Ranking antibody variants against a Moritella HPt domain-containing protein

The target was an HPt domain-containing protein from Moritella: MNIDISDSLRHFFGRYSEERRLPLYRALVEELVNIHQQTALVDNDEKLNALKHQLKGICRYLSLALDEQINMMATLGQLHCLTDNIYGQVAAIEDEL

The starting design was an antibody Fv: VH: QVQLVQSGAEVKKPGSSVKVSCKASGGPFLAALIHWVRQAPGQGLEYLGYIFPLQDQTNYNEKFKGRVTITADKSTSTAYMELSSLRSEDTAVYYCARGLRLPTDGSRDYWGQGTMVTVSS VL: DVVMTQSPLSLPVTLGQPASISCRSSQSLVDEYGTNWLYWFQQRPGQSPRRLIYKASYRDSGVPDRFSGSGSGTDFTLKISRVEAEDVGVYYCMQSINLLWTFGQGTKLEIK

Modelled complex:
Amino acid sequence: MNIDISDSLRHFFGRYSEERRLPLYRALVEELVNIHQQTALVDNDEKLNALKHQLKGICRYLSLALDEQINMMATLGQLHCLTDNIYGQVAAIEDEL
Amino acid sequence: QVQLVQSGAEVKKPGSSVKVSCKASGGPFLAALIHWVRQAPGQGLEYLGYIFPLQDQTNYNEKFKGRVTITADKSTSTAYMELSSLRSEDTAVYYCARGLRLPTDGSRDYWGQGTMVTVSS
Amino acid sequence: DVVMTQSPLSLPVTLGQPASISCRSSQSLVDEYGTNWLYWFQQRPGQSPRRLIYKASYRDSGVPDRFSGSGSGTDFTLKISRVEAEDVGVYYCMQSINLLWTFGQGTKLEIK
Repeated sequence: MNIDISDSLRHFFGRYSEERRLPLYRALVEELVNIHQQTALVDNDEKLNALKHQLKGICRYLSLALDEQINMMATLGQLHCLTDNIYGQVAAIEDEL
Repeated sequence: QVQLVQSGAEVKKPGSSVKVSCKASGGPFLAALIHWVRQAPGQGLEYLGYIFPLQDQTNYNEKFKGRVTITADKSTSTAYMELSSLRSEDTAVYYCARGLRLPTDGSRDYWGQGTMVTVSS
Repeated sequence: DVVMTQSPLSLPVTLGQPASISCRSSQSLVDEYGTNWLYWFQQRPGQSPRRLIYKASYRDSGVPDRFSGSGSGTDFTLKISRVEAEDVGVYYCMQSINLLWTFGQGTKLEIK
């Protein structure tokens, strides 16, 4: 199931003044890059639940209802793909900040 | 739409430096990598390096390390490539190109129009 | 360093006939998720390069279906099923497995 998160991102950033949006965007991008890198490591399977919690925390912060989808993920590869998809949509918002 | 616009052609003397600009519009800059590639007349493409503007993180082709400096001005969405100690063999068209830091399915690379740098005495 | 080797370097082709370009890397370009970090670019005379294929086999938007990419690991192929006059130019493979790019030498495609 593909989820379009663009409206949630606009709503999230719309709560903040223009000068506060860039620091929030930076923090979000940096955290997504970190999760994506960790999900790419073959020897990082023991961190699956921690990375699921981290991504759920980001999604909740953005008001994305993805807890069930993330809870059902059984592999780092599934998190890797979801994180990649979220990142692409986050990057696409940069012009609007 | 995404657009990368580079500064104009330059003629330089050996031993000097050149700084080429690349202004990005119509798409992400901070979440992107800005790559620099050159092409000498009649030759293939040669990679110089990239910058990740959000973190000011650079990485250079080892061949050019010590002579190339890539920077970004986040407020103007502009990347710069400076090449020092120029030689005649640095005569080339210099391109900037944008790709996302995490290359997602379907994301496109975009290329600037190129900047001719001619190094002659 | 990852070394990219293309063959042939010169490719004269009769209009309407197929063309095939090979690219070999000195290191595997596939990651543990099966993604091949290999790209194909076209450069028409006097123009900036244009990406045709990303991740070995996916066509970019606006690229005709006569272009296809295949391969995995170290051996990759770009095919043009029926060469048209507008296909004249130089074709480059490129790797990005660790974000630094390395290009092949280029293949110049010409119409006989």

All structures and effects on binding described here were computational predictions, not measurements.

Trial 1 made the mutation H:R101Y in CDR-H3, where the arginine rested against target Val33. (H: and L: mark the antibody's heavy and light chains, target residues have no prefix, and each chain is numbered sequentially.) The variant ranked far lower than the start, which remained the running best. No reliable binding pose emerged, perhaps because a rigid ring could not fit where the flexible arginine had.

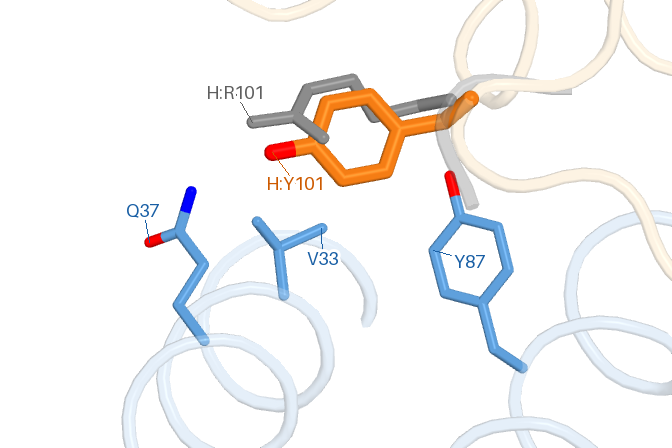
H:R101Y laid onto the earlier pose, with the old side chain gray, the new one orange, and target Val33, Gln37 and Tyr87 blue. Each close-up shows one of several predicted models, with close polar atoms joined by dashes; a bond that most other predictions lack is treated as absent in the text.

Trial 2 combined H:L54Q in CDR-H2 with L:Y33F in CDR-L1. The leucine touched Arg26 and Val29, while the tyrosine hydrogen-bonded to the Thr39 backbone and lay against Ala40, Gly77 and His80. The pair was predicted to bind much worse. The complex was too uncertain for either mutation to be blamed from its contacts.

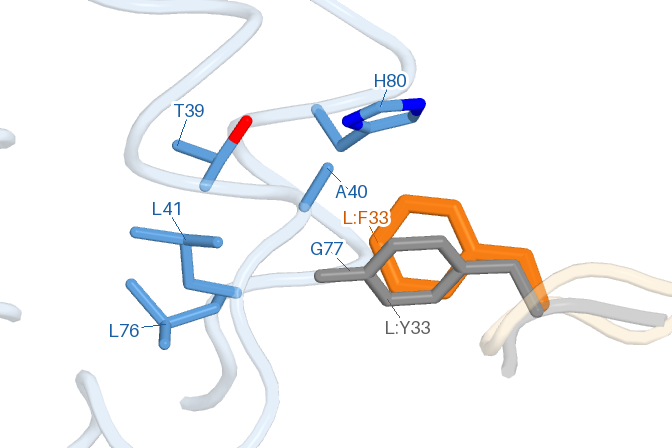
L:Y33F superimposed on the earlier pose, near Thr39, Ala40, Gly77 and His80.

In trial 3, H:L54Y replaced the same leucine beside Arg26 and Val29. This variant was far inferior by the score and could not be placed on the target with confidence. A tyrosine may have been too large for that spot on the helix.

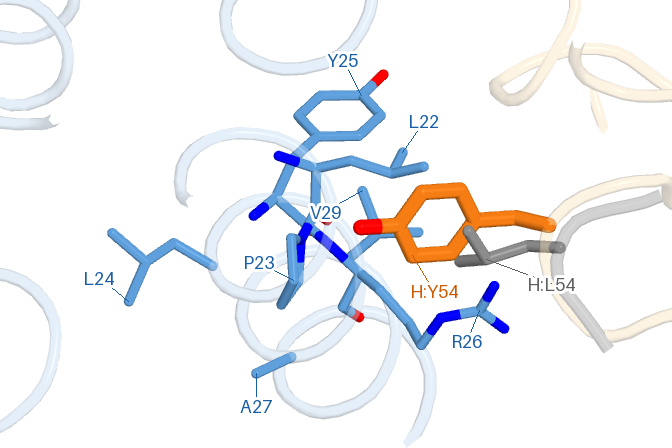
H:L54Y overlaid on the earlier pose, beside Tyr25, Arg26 and Val29.

Trial 4 tested L:Y33F alone, removing the hydroxyl from the tyrosine that bonded to the Thr39 backbone. The modelled interaction got stronger, and the variant became the running best. The phenylalanine packed against Thr39, Ala40, Leu76, Gly77 and His80, although elsewhere H:Leu30 lost contact with Tyr25. This largely nonpolar patch apparently suited a plain ring, which avoids the cost of stripping water from a hydroxyl. The result also pointed to H:L54Q as the harmful mutation in trial 2.

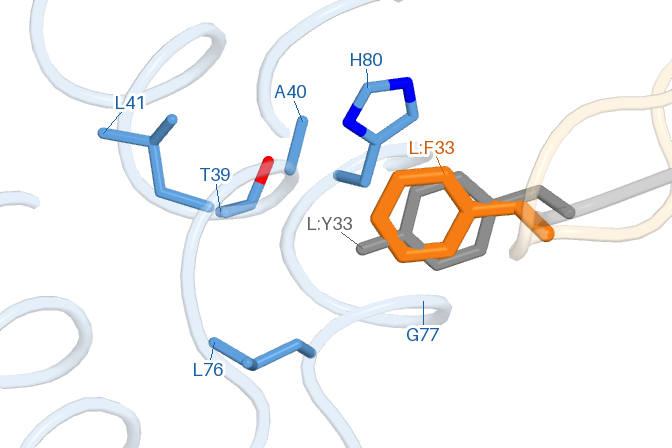
L:Y33F among Thr39, Ala40, Leu76, Gly77 and His80.

Trial 5 introduced H:R101W at the arginine, which now touched both Val33 and Tyr87. The mutation was expected to reduce affinity sharply. As with tyrosine, no dependable pose was found, again suggesting a poor fit for bulky rings here.

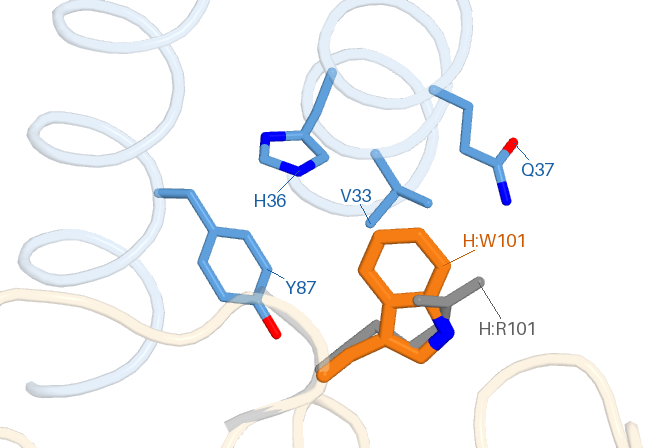
H:R101W with Val33, His36, Gln37 and Tyr87.

Trial 6 made H:G27Q in CDR-H1, at a glycine that only grazed Asp95. The design ranked far below the running best, and its placement was uncertain. Glycine permits backbone angles that other residues disfavor, and the loop may have needed that freedom.

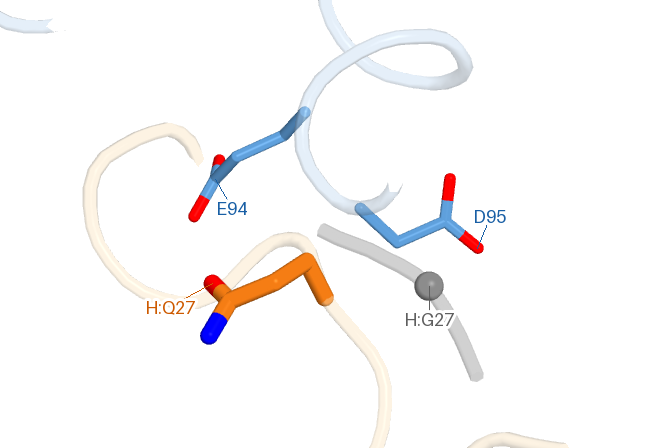
H:G27Q beside Glu94 and Asp95.

In trial 7, H:L100F changed a CDR-H3 leucine that sat against Ala91. The modelled interaction became much weaker. The phenylalanine scarcely reached Ala91, and both H:Ala31 and H:Arg101 lost their packing against Tyr87. The larger ring probably disturbed its neighbors while adding little itself.

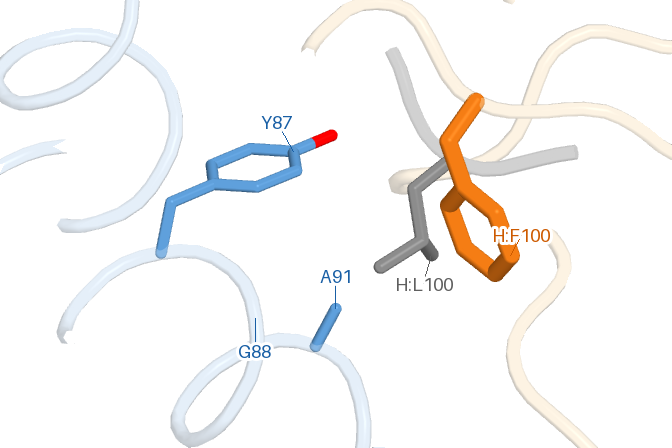
H:L100F near Tyr87, Gly88 and Ala91.

Trial 8 reversed a charge in CDR-L1 with L:E32K, where the glutamate made only faint contact with Ala40. This mutation was expected to enhance affinity and was carried forward. The lysine hydrogen-bonded to the backbones of Thr39, Ala40 and Val42, packed against Ala40, and formed a salt bridge with Asp43. A target helix ends here, and the exposed carbonyl oxygens at such an end likely favored a positive hydrogen-bond donor over a carboxylate.

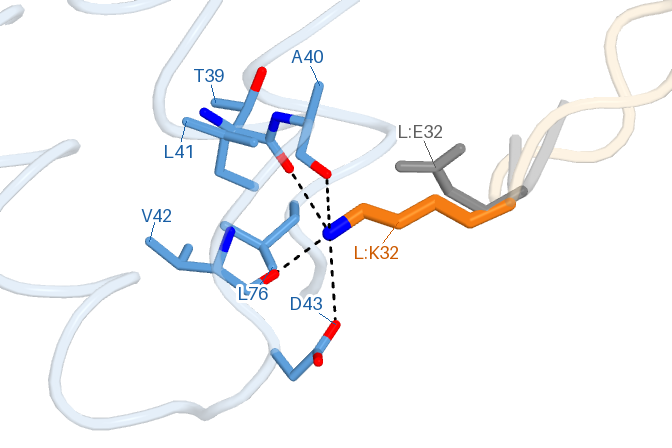
L:E32K with Thr39, Ala40, Val42 and Asp43.

Trial 9 paired H:Q55R in CDR-H2 with H:L102I in CDR-H3. The glutamine just brushed Glu30, and the leucine contacted Val33, His36 and Tyr87. Superior by the score, this variant became the running best. H:Arg55 formed a salt bridge with Glu30, lay against Val33, and hydrogen-bonded to Asn34 and Gln37, while H:Ile102 kept the leucine's partners and added Asp84. Elsewhere, H:Leu30 met Leu22, H:Phe52 met Val33, and H:Lys74 no longer sat near the like-charged Arg26. The arginine's reach and charge offered a plausible explanation, but neither mutation was tested alone.

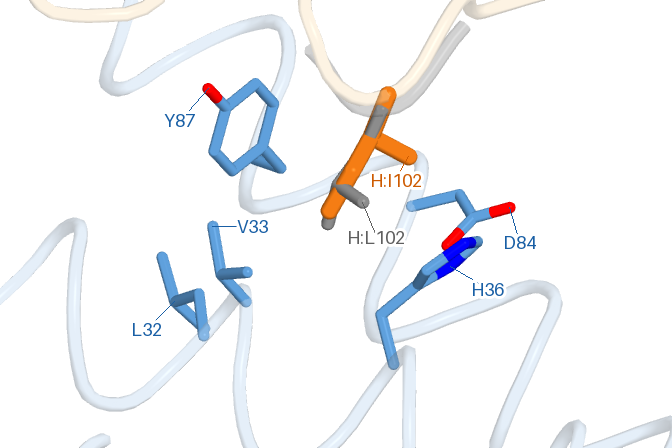
H:L102I among Val33, His36, Asp84 and Tyr87.

Trial 10 made H:F29N in CDR-H1, where the phenylalanine engaged Glu94 only through a backbone hydrogen bond. Predicted binding was much worse. That bond survived and some new packing appeared nearby, but H:Gly27 lost its bond to Asp95, H:Pro28 left Ala91, and H:Leu30 stopped packing against Glu94. The ring may therefore have supported the loop's shape from within the antibody.

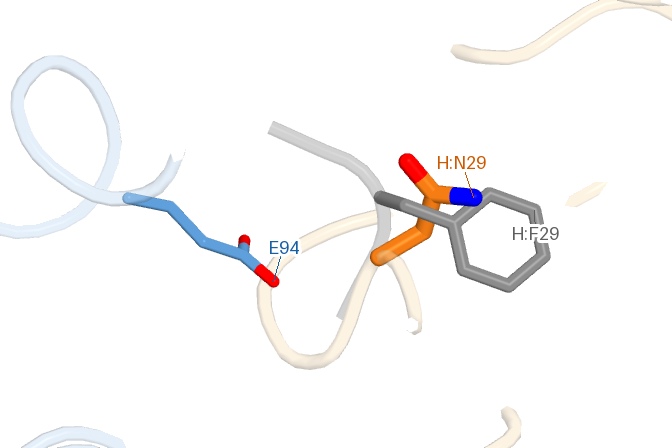
H:F29N beside Glu94.

Trial 11 combined H:R101G with L:K32W. The arginine touched Val33 and Tyr87, and the lysine bonded to the backbones of Thr39, Ala40 and Val42. The variant ranked far lower and gave no trustworthy pose. Glycine may have loosened CDR-H3, and tryptophan could hardly reproduce the lysine's bonds, but their effects could not be separated.

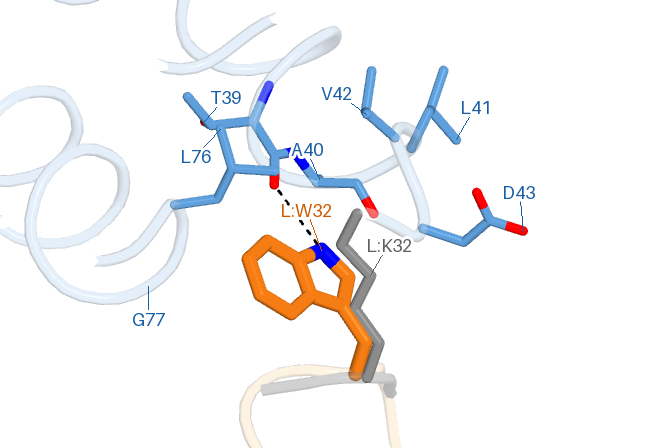
L:K32W near Thr39, Ala40, Val42 and Asp43.

Trial 12 joined H:L30Y in CDR-H1 to the reversion H:I102L. H:Leu30 packed against Leu22, Tyr25 and Glu94, and H:Ile102 against Val33, His36, Asp84 and Tyr87. The result was inferior by the score. The tyrosine kept the backbone bond to Glu94 and gained a hydrogen bond to Arg26 but lost Tyr25, while the restored leucine lost Val33. Either loss of packing could have outweighed the new bond.

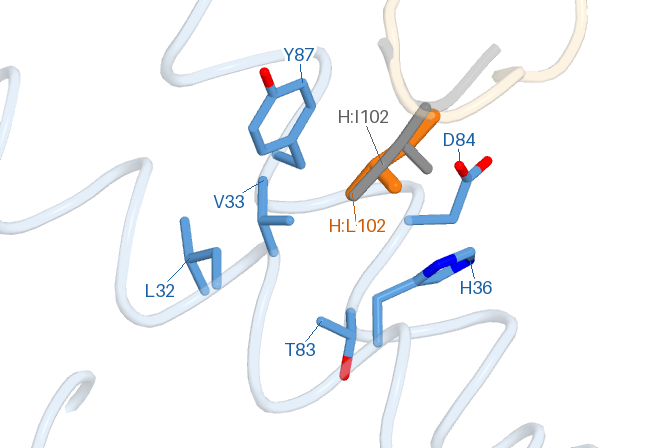
H:I102L with Val33, His36, Asp84 and Tyr87.

In trial 13, H:P28A replaced the CDR-H1 proline lying against Ala91 and Glu94. The ranking was essentially unchanged, and the running best kept its proline. Alanine touched the same residues, and H:Leu100 regained contact with Ala91. A small nonpolar side chain seemed sufficient, even without proline's rigidity.

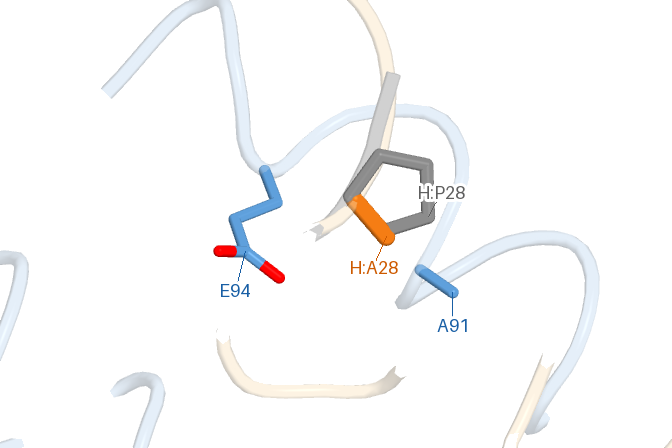
H:P28A beside Ala91 and Glu94.

Trial 14 made H:L30G and H:R55F, replacing the leucine that contacted Leu22, Tyr25 and Glu94 and the arginine that engaged Glu30, Val33, Asn34 and Gln37. The modelled interaction weakened greatly. Glycine retained only the backbone bond to Glu94, and phenylalanine lay against Arg26, Val29 and Glu30 with no polar bonds. Nonpolar packing and a charged network were lost together, so either or both could have been responsible.

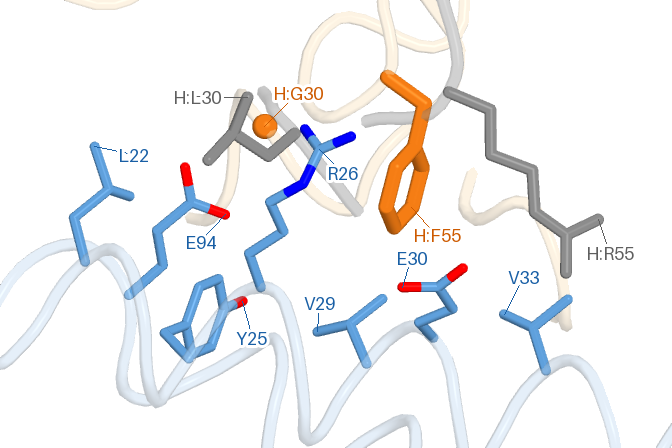
H:R55F and H:L30G with Leu22, Tyr25, Arg26, Val29, Glu30 and Glu94.

Trial 15 introduced H:R101V at the arginine resting on Val33 and Tyr87. The variant was predicted to bind worse. Valine kept the Val33 contact and made a backbone hydrogen bond to Tyr87, but H:Phe52 and H:Arg55 lost Val33, and H:Arg55 also lost its bond to Gln37. Valine seemed easier to accommodate than the aromatic rings, yet less able than arginine to keep CDR-H2 seated.

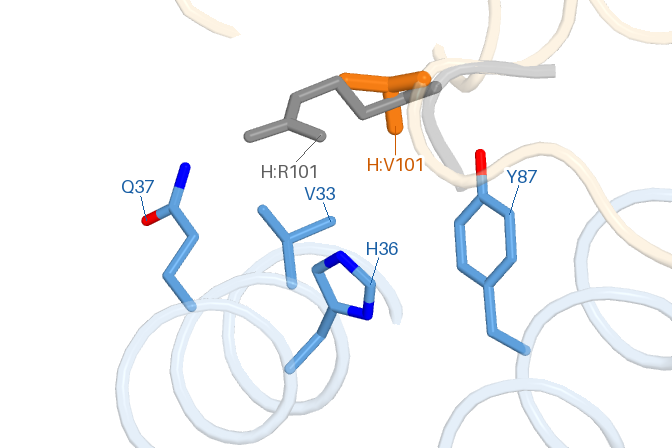
H:R101V near Val33, His36, Gln37 and Tyr87.

Trial 16 placed two charges in CDR-H1 with H:P28D and H:L30K. The proline touched Ala91 and Glu94, and the leucine Leu22, Tyr25 and Glu94. The pair was expected to reduce affinity greatly, and the pose was unresolved. Aspartate may have been repelled by Glu94, or lysine may have suited the leucine's nonpolar partners poorly.

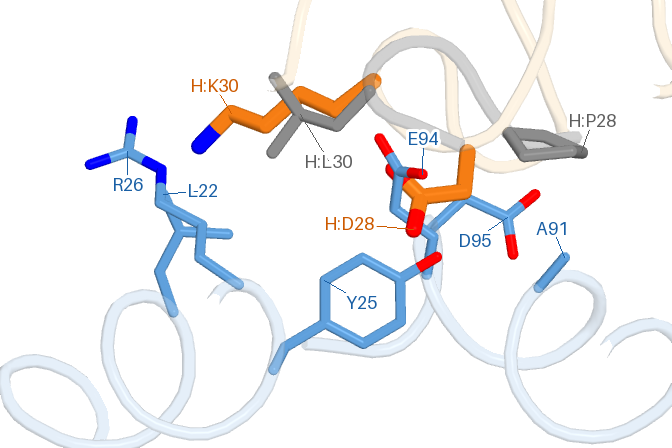
H:P28D and H:L30K laid onto the earlier pose, near Leu22, Tyr25, Ala91 and Glu94.

Trial 17 combined H:F29I, at the residue whose backbone bonded to Glu94, with H:P103S, at a CDR-H3 proline that had no consistent target contact. The design ranked far lower. The serine hydrogen-bonded to Asp84 and H:Arg98 gained a salt bridge with Glu94, but the isoleucine only skimmed Glu94. H:Gly27 also lost its bond to Asp95, H:Pro28 left Ala91, and H:Leu30 left Leu22. The resemblance to trial 10 suggested a displaced CDR-H1, although removing the proline may also have mattered.

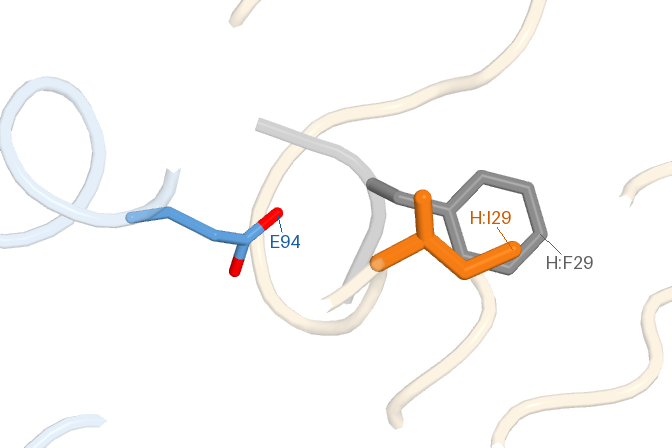
H:F29I beside Glu94.

The best design overall came from trial 9 and carried L:Y33F, L:E32K, H:Q55R and H:L102I. It ranked far higher than the start, and its interface was predicted with confidence.

Its sequence was: VH: QVQLVQSGAEVKKPGSSVKVSCKASGGPFLAALIHWVRQAPGQGLEYLGYIFPLRDQTNYNEKFKGRVTITADKSTSTAYMELSSLRSEDTAVYYCARGLRIPTDGSRDYWGQGTMVTVSS VL: DVVMTQSPLSLPVTLGQPASISCRSSQSLVDKFGTNWLYWFQQRPGQSPRRLIYKASYRDSGVPDRFSGSGSGTDFTLKISRVEAEDVGVYYCMQSINLLWTFGQGTKLEIK

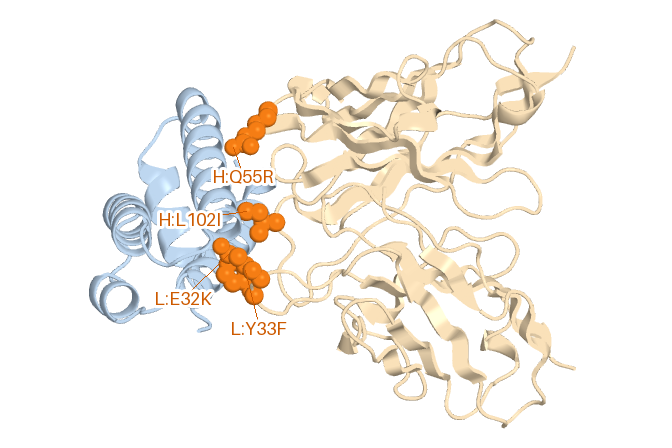
The whole final complex, with the target pale blue, the binder pale orange, and side chains that differ from the start as orange spheres.

In the light chain, the predictions favored a positive donor, L:Lys32, at the helix end around Thr39 to Val42; its backbone contacts there persisted in the final model, whereas the Asp43 salt bridge did not. Beside it they favored a ring without a hydroxyl, L:Phe33, against Ala40, Leu76 and His80. In the heavy chain, the preferred design set H:Leu54 against Val29, the long, positive H:Arg55 against Glu30, Asn34 and Gln37, and H:Arg101 with the aliphatic H:Ile102 across Val33 and Tyr87. CDR-H1 supplied backbone bonds to Tyr87, Glu94 and Asp95, and fared best with H:Gly27, proline or alanine at H:28, H:Phe29 and the nonpolar H:Leu30. The predictions disfavored aromatic rings at H:54, H:100 and H:101, glutamine at H:54, a shorter side chain at H:101, and changes likely to reshape CDR-H1, even when new contacts appeared elsewhere.